Mutating a minibinder against an actinomycete cyclase/dehydrase

A tryptophan on a target helix, followed directly by phenylalanine and leucine, marked the site on this cyclase/dehydrase from Actinomycetes. A phenylalanine-rich strand and loop offered a second hydrophobic patch. All structures and changes in binding were computational predictions, unconfirmed by measurement.

Target sequence: MPTRVLVNTFHVAADPKEVFDHLATPESYVGLSPLVVAVRDVDRSDPDVVRYTSIERFAFGPFRYDNPIAVTLRTDGLAVYGEVRSPGRVRMRYRFDLSPEDGGTRVEDRLELTAPWFLTRFAAGQARRVQLARAGILAERLAVRTG

Starting binder, 67 residues: MSKREQVRDALETLIDFYDSFGSDSPNAEIILGLIEELFEDADNEDNEEKLEELLQYALDFVKKIQN

The binder's first helix and the start of its second met target Phe60, while its second and third helices covered target Trp117, Phe118, Leu119 and Phe122. Each candidate was compared with the reference, the best design up to that point.

1. p.Tyr18Phe/p.Glu37Gly gave a predicted gain and became the reference. In binder helix 1, Phe18 kept tyrosine's packing on target Phe60, perhaps suiting that nonpolar ring better without a hydroxyl. In helix 2, Gly37 gave up a marginal touch on target Arg121 and Phe122. Binder Ser25 lost its hydrogen bond to the target Gly61 backbone. Neither mutation could be credited alone.

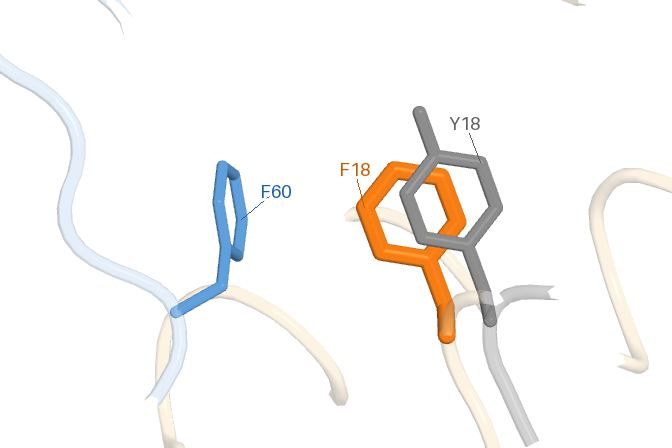
p.Tyr18Phe beside target Phe60, with the old side chain gray, the new one orange and target residues blue. Only one of the repeated predictions is pictured each time, with dashes for its possible hydrogen bonds; the text goes by what most predictions agree on, which may be fewer bonds.

2. p.Phe18His/p.Phe21Arg/p.Ile31Glu/p.Glu45Asp was strongly disfavored by the calculation, which found no reliable pose. Binder Phe18, Phe21 and Ile31 had all packed on target Phe60, and loop residue Glu45 on target Trp117. Polar and charged replacements probably suited the Phe60 patch poorly.

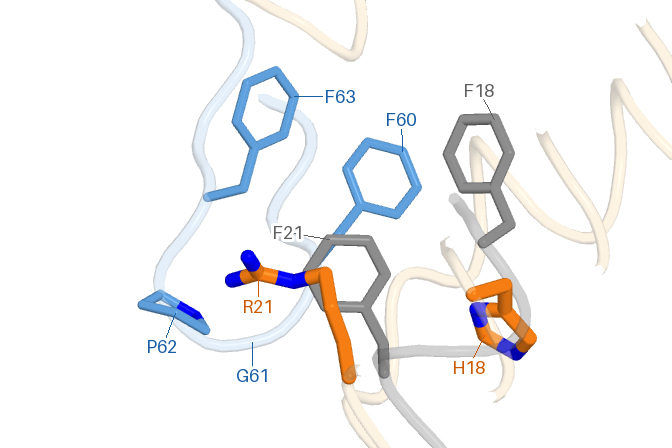
p.Phe21Arg and p.Phe18His overlaid on the earlier pose, near target Phe60, Pro62 and Phe63.

3. p.Phe18Met/p.Phe21Met/p.Leu34Val/p.Tyr57Met brought a large predicted loss and an uncertain placement. Flexible methionines replaced the binder's rings against target Phe60, Phe118 and Leu119, and valine shortened the side chain facing target Phe122. Hydrophobicity alone seemed insufficient without matching shape.

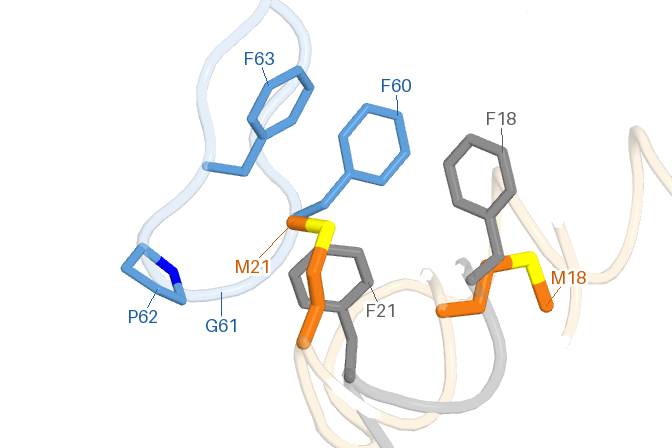
p.Phe21Met and p.Phe18Met overlaid on the earlier pose, near target Phe60, Pro62 and Phe63.

4. p.Leu14Ala/p.Glu40Asp was predicted to be severely damaging, leaving no dependable pose. Neither binder position had touched the target consistently, so contacts did not explain this. Shrinking Leu14 may have loosened the binder's own core.

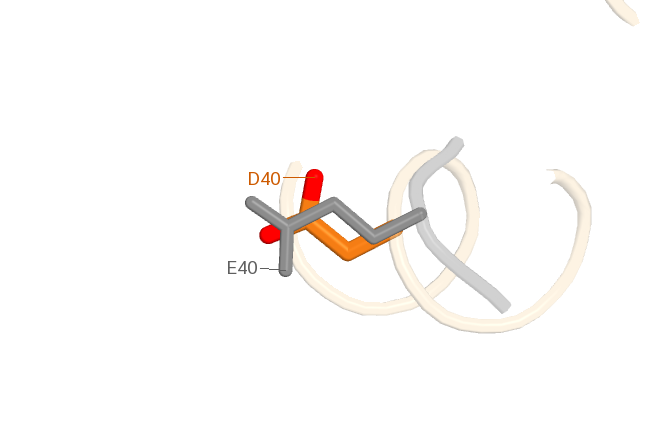
p.Glu40Asp, with no target residue near enough to draw.

5. With p.Asn27Ser, the modelled interaction got much weaker and the pose became uncertain. Near the start of binder helix 2, Asn27 had hydrogen-bonded to the target Ala59 backbone and packed on target Phe60. Serine is shorter, but these contacts alone did not establish why the loss was so large.

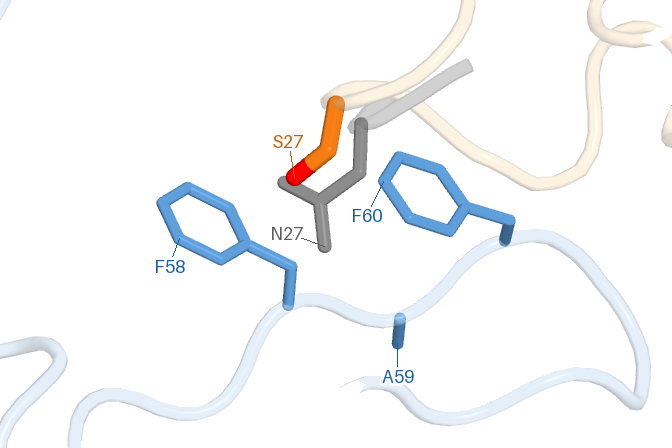
p.Asn27Ser beside target Phe58, Ala59 and Phe60.

6. p.Leu38Ala/p.Lys50Glu/p.Glu53Asn was heavily disfavored, with no convincing modelled complex. Binder Leu38 had packed on target Phe118, while in helix 3 Lys50 lay against target Trp117 and Glu53 hydrogen-bonded to it. Lost nonpolar bulk and a reversed charge beside the indole were both plausible causes.

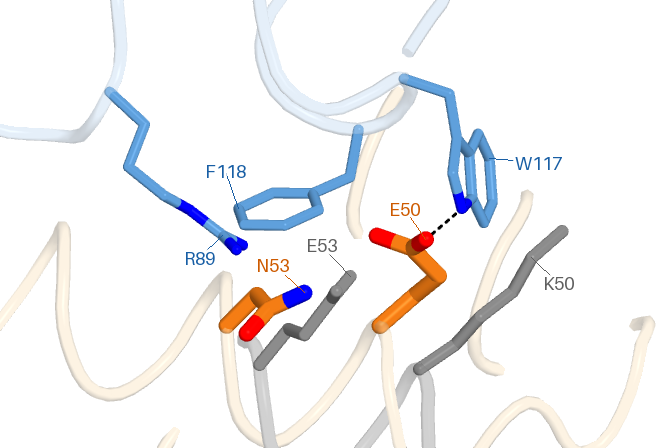
p.Glu53Asn and p.Lys50Glu near target Arg89, Trp117 and Phe118.

7. p.Leu38Tyr/p.Lys50Met produced a steep predicted loss and no trustworthy pose. Tyrosine may have crowded target Phe118 where leucine had fitted, while methionine removed the binder's positive charge beside target Trp117.

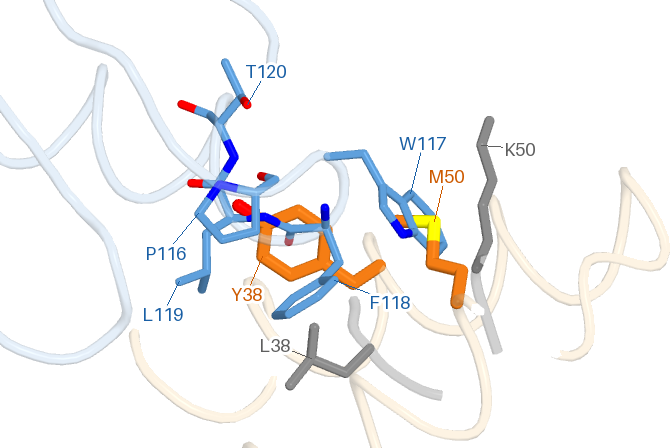
p.Leu38Tyr and p.Lys50Met overlaid on the earlier pose, near target Trp117, Phe118 and Leu119.

8. p.Asp41Ala/p.Lys50Arg/p.Tyr57Phe was favored by the calculation and was carried forward. Binder Ala41 still packed on target Trp117, now without a charge against the ring. Arg50 kept its packing there and added a backbone hydrogen bond. Phe57 covered target Phe118 and Leu119 as tyrosine had. Binder Asn27, Ala28 and Ile30 also picked up target Phe58, Phe60 and Gln126, respectively. A less polar face may have helped, though no mutation was isolated.

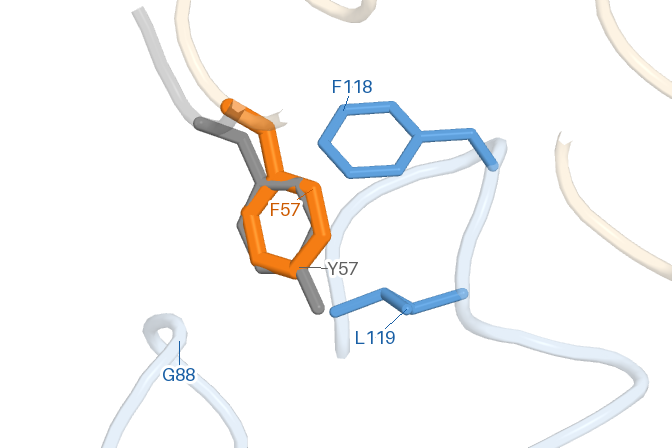
p.Tyr57Phe beside target Gly88, Phe118 and Leu119.

9. p.Asn27Ala was predicted to be tolerated, ranking about level, and the reference stayed. Alanine lost the hydrogen bond to target Ala59 but still packed on target Phe58, which binder Ile30 now also reached. That bond appeared dispensable here, making its loss a doubtful explanation for candidate 5.

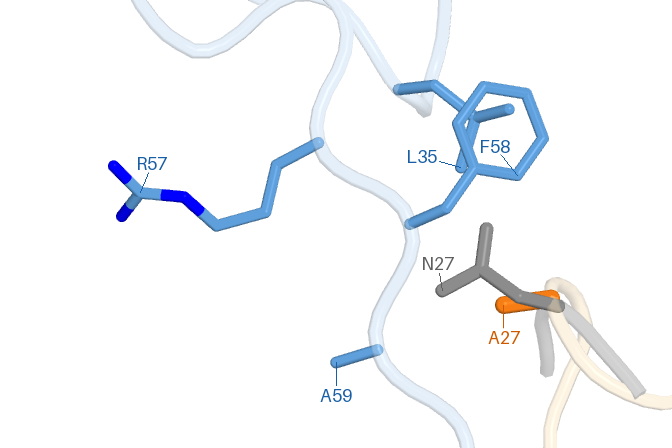
p.Asn27Ala near target Leu35, Arg57, Phe58 and Ala59.

10. p.Leu34Asn/p.Ala41Gly/p.Glu53Leu/p.Leu54Gln gave a large predicted loss, with no settled pose. Polar amides replaced binder leucines that had packed on target Phe122, Trp117 and Phe118. Glycine removed the methyl against target Trp117, and Leu53 could not keep glutamate's salt bridge to target Arg89. Any of these could have contributed.

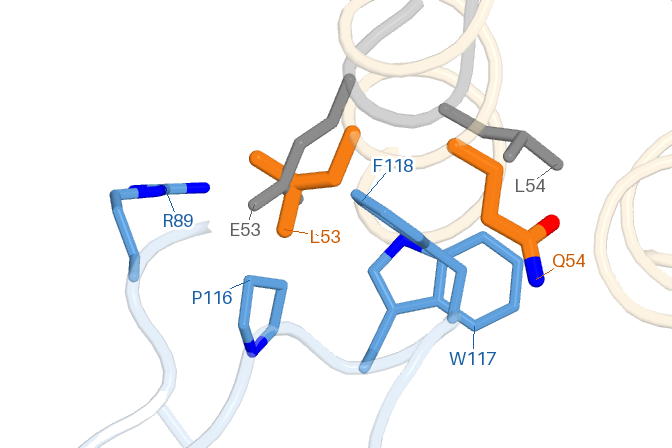
p.Glu53Leu and p.Leu54Gln overlaid on the earlier pose, near target Arg89, Trp117 and Phe118.

11. p.Glu53Val made the modelled interaction far weaker. Valine still packed on target Phe118, but the salt bridge to target Arg89 disappeared, as did binder Arg50's backbone hydrogen bond to target Trp117. This single mutation suggested that glutamate's charge and reach mattered beyond its packing.

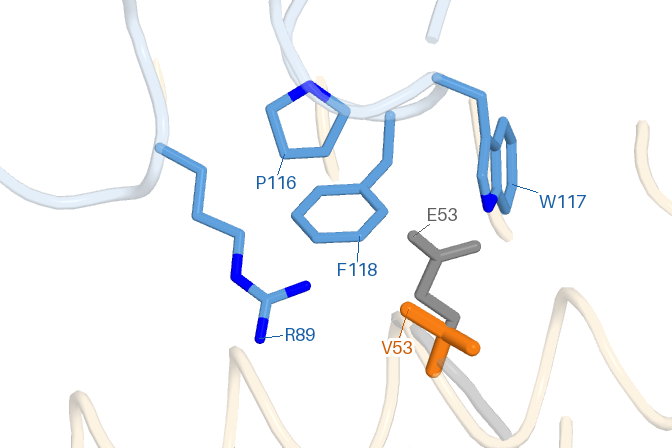
p.Glu53Val near target Arg89, Trp117 and Phe118.

12. p.Phe18Tyr/p.Ala41Trp/p.Arg50Phe/p.Phe57Trp was predicted to be highly damaging, and the binder could not be placed reliably. Large rings at binder positions 41, 50 and 57 probably overfilled the space around target Trp117, Phe118 and Leu119. Tyr18 was a less likely cause, having packed on target Phe60 in the starting design.

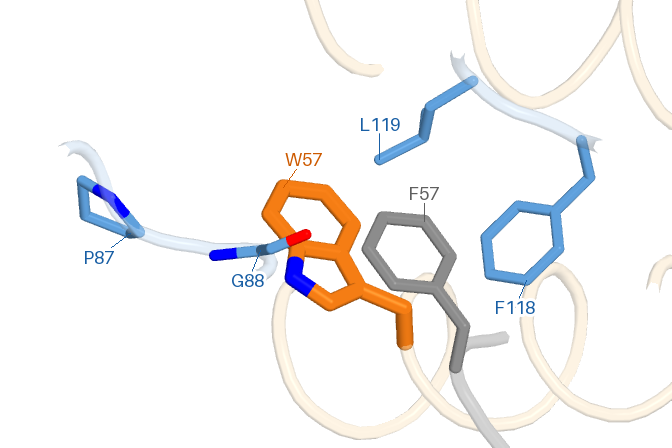
p.Phe57Trp overlaid on the earlier pose, near target Pro87, Gly88, Phe118 and Leu119.

13. p.Phe57Val was disfavored by the calculation. Binder Val57 retained target Phe118 but no longer reached target Leu119, and binder Arg50 lost its backbone hydrogen bond to target Trp117. Valine was apparently too short to span both residues.

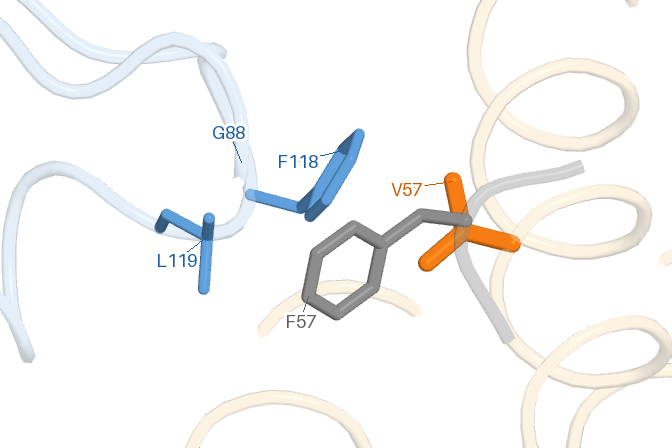
p.Phe57Val beside target Gly88, Phe118 and Leu119.

14. With p.Ser25Asp/p.Ala28Glu/p.Leu32Phe/p.Leu34Ile, the modelled interaction got weaker. In the binder loop, Asp25 exchanged serine's hydrogen bond to the target Ala59 backbone for one to target Gly61. Binder Asp25, Glu28 and Phe32 all packed on target Phe60, and Ile34 stayed on target Phe122, but Asn27 left target Phe58. Placing carboxylates against Phe60 may have been costly.

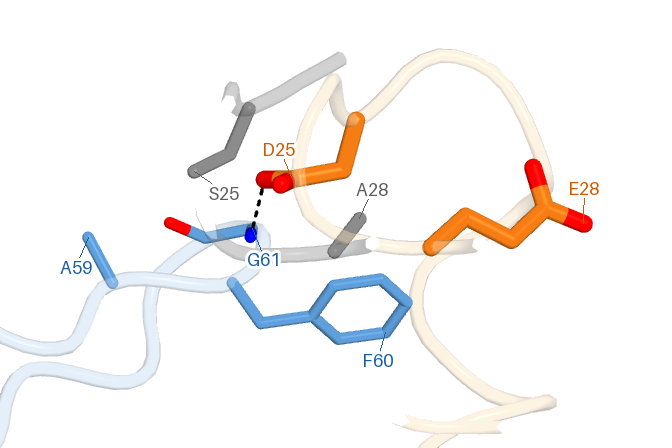
p.Ser25Asp and p.Ala28Glu near target Ala59, Phe60 and Gly61.

15. p.Ser25Phe/p.Gly33Val/p.Phe57Thr led to a major predicted loss and an unresolved pose. Binder Phe25 lacked serine's hydroxyl for bonding to target Ala59, and Val33 added a branched side chain near target Phe122. Thr57 was probably too small to cover target Phe118 and Leu119, as valine had been.

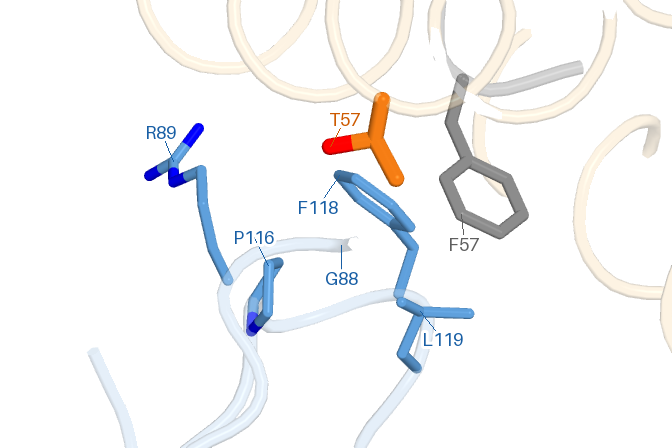
p.Phe57Thr near target Arg89, Phe118 and Leu119.

16. p.Gly37Asp was predicted to be advantageous and became the reference. Glycine had made no steady contact, and aspartate only grazed target Arg121 and Phe122. Binder Ile31 gained target Phe63 as Phe21 lost it, and binder Lys64 reached target Tyr65. Attraction to the arginine or a firmer helix 2 might have helped, but the direct contacts explained little.

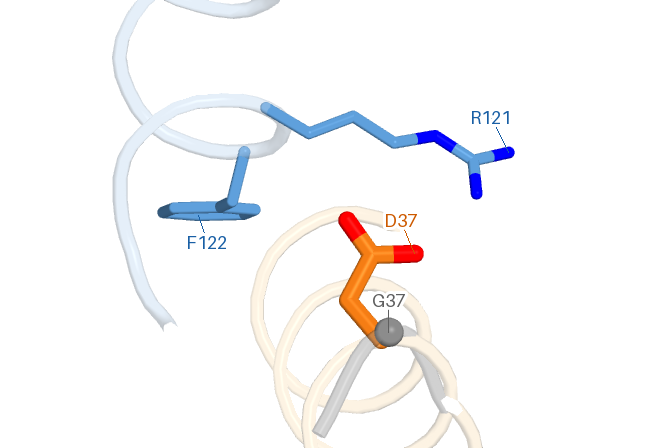
p.Gly37Asp beside target Arg121 and Phe122.

17. p.Leu34Ile/p.Asp37Gln/p.Phe61Lys was sharply disfavored, yielding no credible modelled pose. Glutamine removed the binder's negative charge near target Arg121, and lysine replaced a helix 3 ring that had packed on target Phe63. Binder Ile34 had still reached target Phe122 in candidate 14, so it seemed unlikely to be the sole cause.

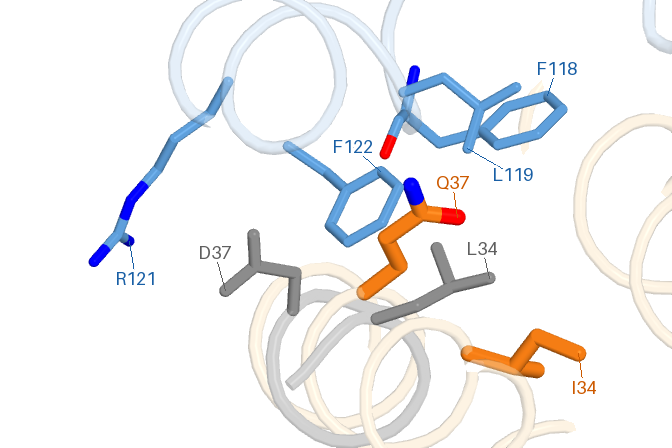
p.Asp37Gln and p.Leu34Ile overlaid on the earlier pose, near target Phe118, Arg121 and Phe122.

18. p.Ser25Asn/p.Asn27Ser/p.Gly33Lys/p.Glu40Asp strengthened the modelled interaction and was kept. Binder Asn25 hydrogen-bonded to the target Ala59 backbone, which serine had only brushed in the reference. Ser27 retained its own bond there and added packing on target Phe60. Lys33 and Asp37 now packed on target Phe122, while Asp40 kept glutamate's salt bridge to target Arg121 and also packed against it. Some binder contacts with target Pro62, Phe63 and Gln126 lapsed. Ser27 and Asp40 had appeared in losing candidates, so their effects probably depended on the surrounding sequence.

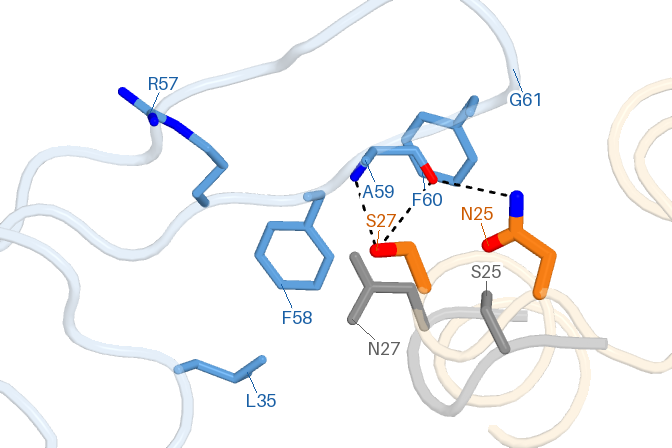
p.Asn27Ser and p.Ser25Asn along target Phe58, Ala59, Phe60 and Gly61.

19. p.Ser27Glu/p.Leu34Met gave a predicted loss. Binder Glu27 packed on target Phe58 and Phe60 but lost the hydrogen bond to target Ala59, and binder Ile30 came away from target Leu35 and Phe58. Met34 reached target Leu119 as well as Phe122. Since alanine had been tolerated without that bond, glutamate's size or charge was a likelier problem, though methionine could not be excluded.

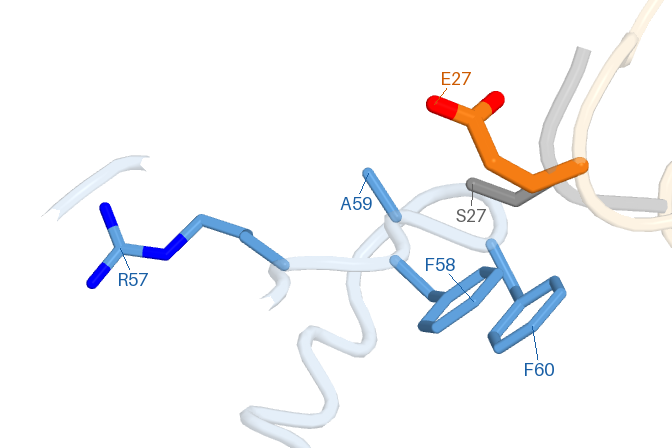
p.Ser27Glu beside target Arg57, Phe58, Ala59 and Phe60.

Candidate 18 was the best overall, combining the mutations retained from candidates 1, 8, 16 and 18. The calculation favored it by a wide margin over the start and modelled its interface with confidence.

Final binder: MSKREQVRDALETLIDFFDSFGSDNPSAEIILKLIEDLFDAADNEDNEERLEELLQFALDFVKKIQN

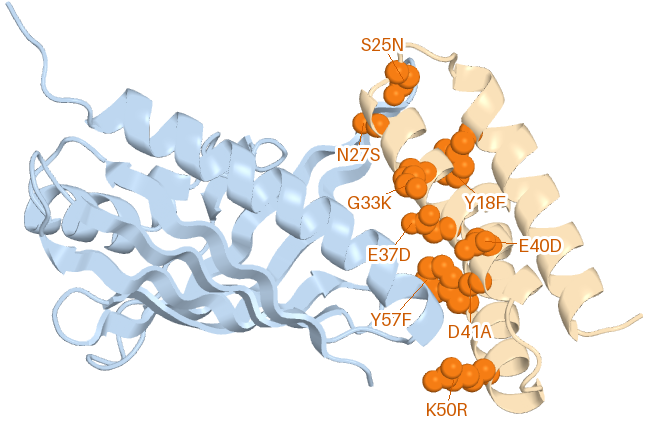
The final complex, with the target pale blue, the binder pale orange and side chains differing from the start as orange spheres.

The predictions favored close nonpolar cover of both target patches. Around target Phe60, this came from binder Phe18, Phe21, Ala28 and Ile31, with Asn25 and Ser27 bonding to the neighboring backbone and Ile30 bridging target Leu35, Phe58 and Phe122. On the target helix, it came from binder leucines at 34, 38 and 54, a small Ala41, and a phenyl ring at 57 spanning target Phe118 and Leu119. At the rim, the calculations favored binder Arg50 and Glu53 by target Trp117, Lys33 along target Phe122, and aspartates at 37 and 40 paired with target Arg121.

The clearest things to avoid, each predicted from a single mutation, were valine in place of binder Glu53 or Phe57. Combined mutations also argued, less decisively, against new charges facing target Phe60, polar replacements for the interface leucines, and bulky rings crowding target Trp117. Binder position 27 accepted small residues, but serine's predicted value there depended on the rest of the design.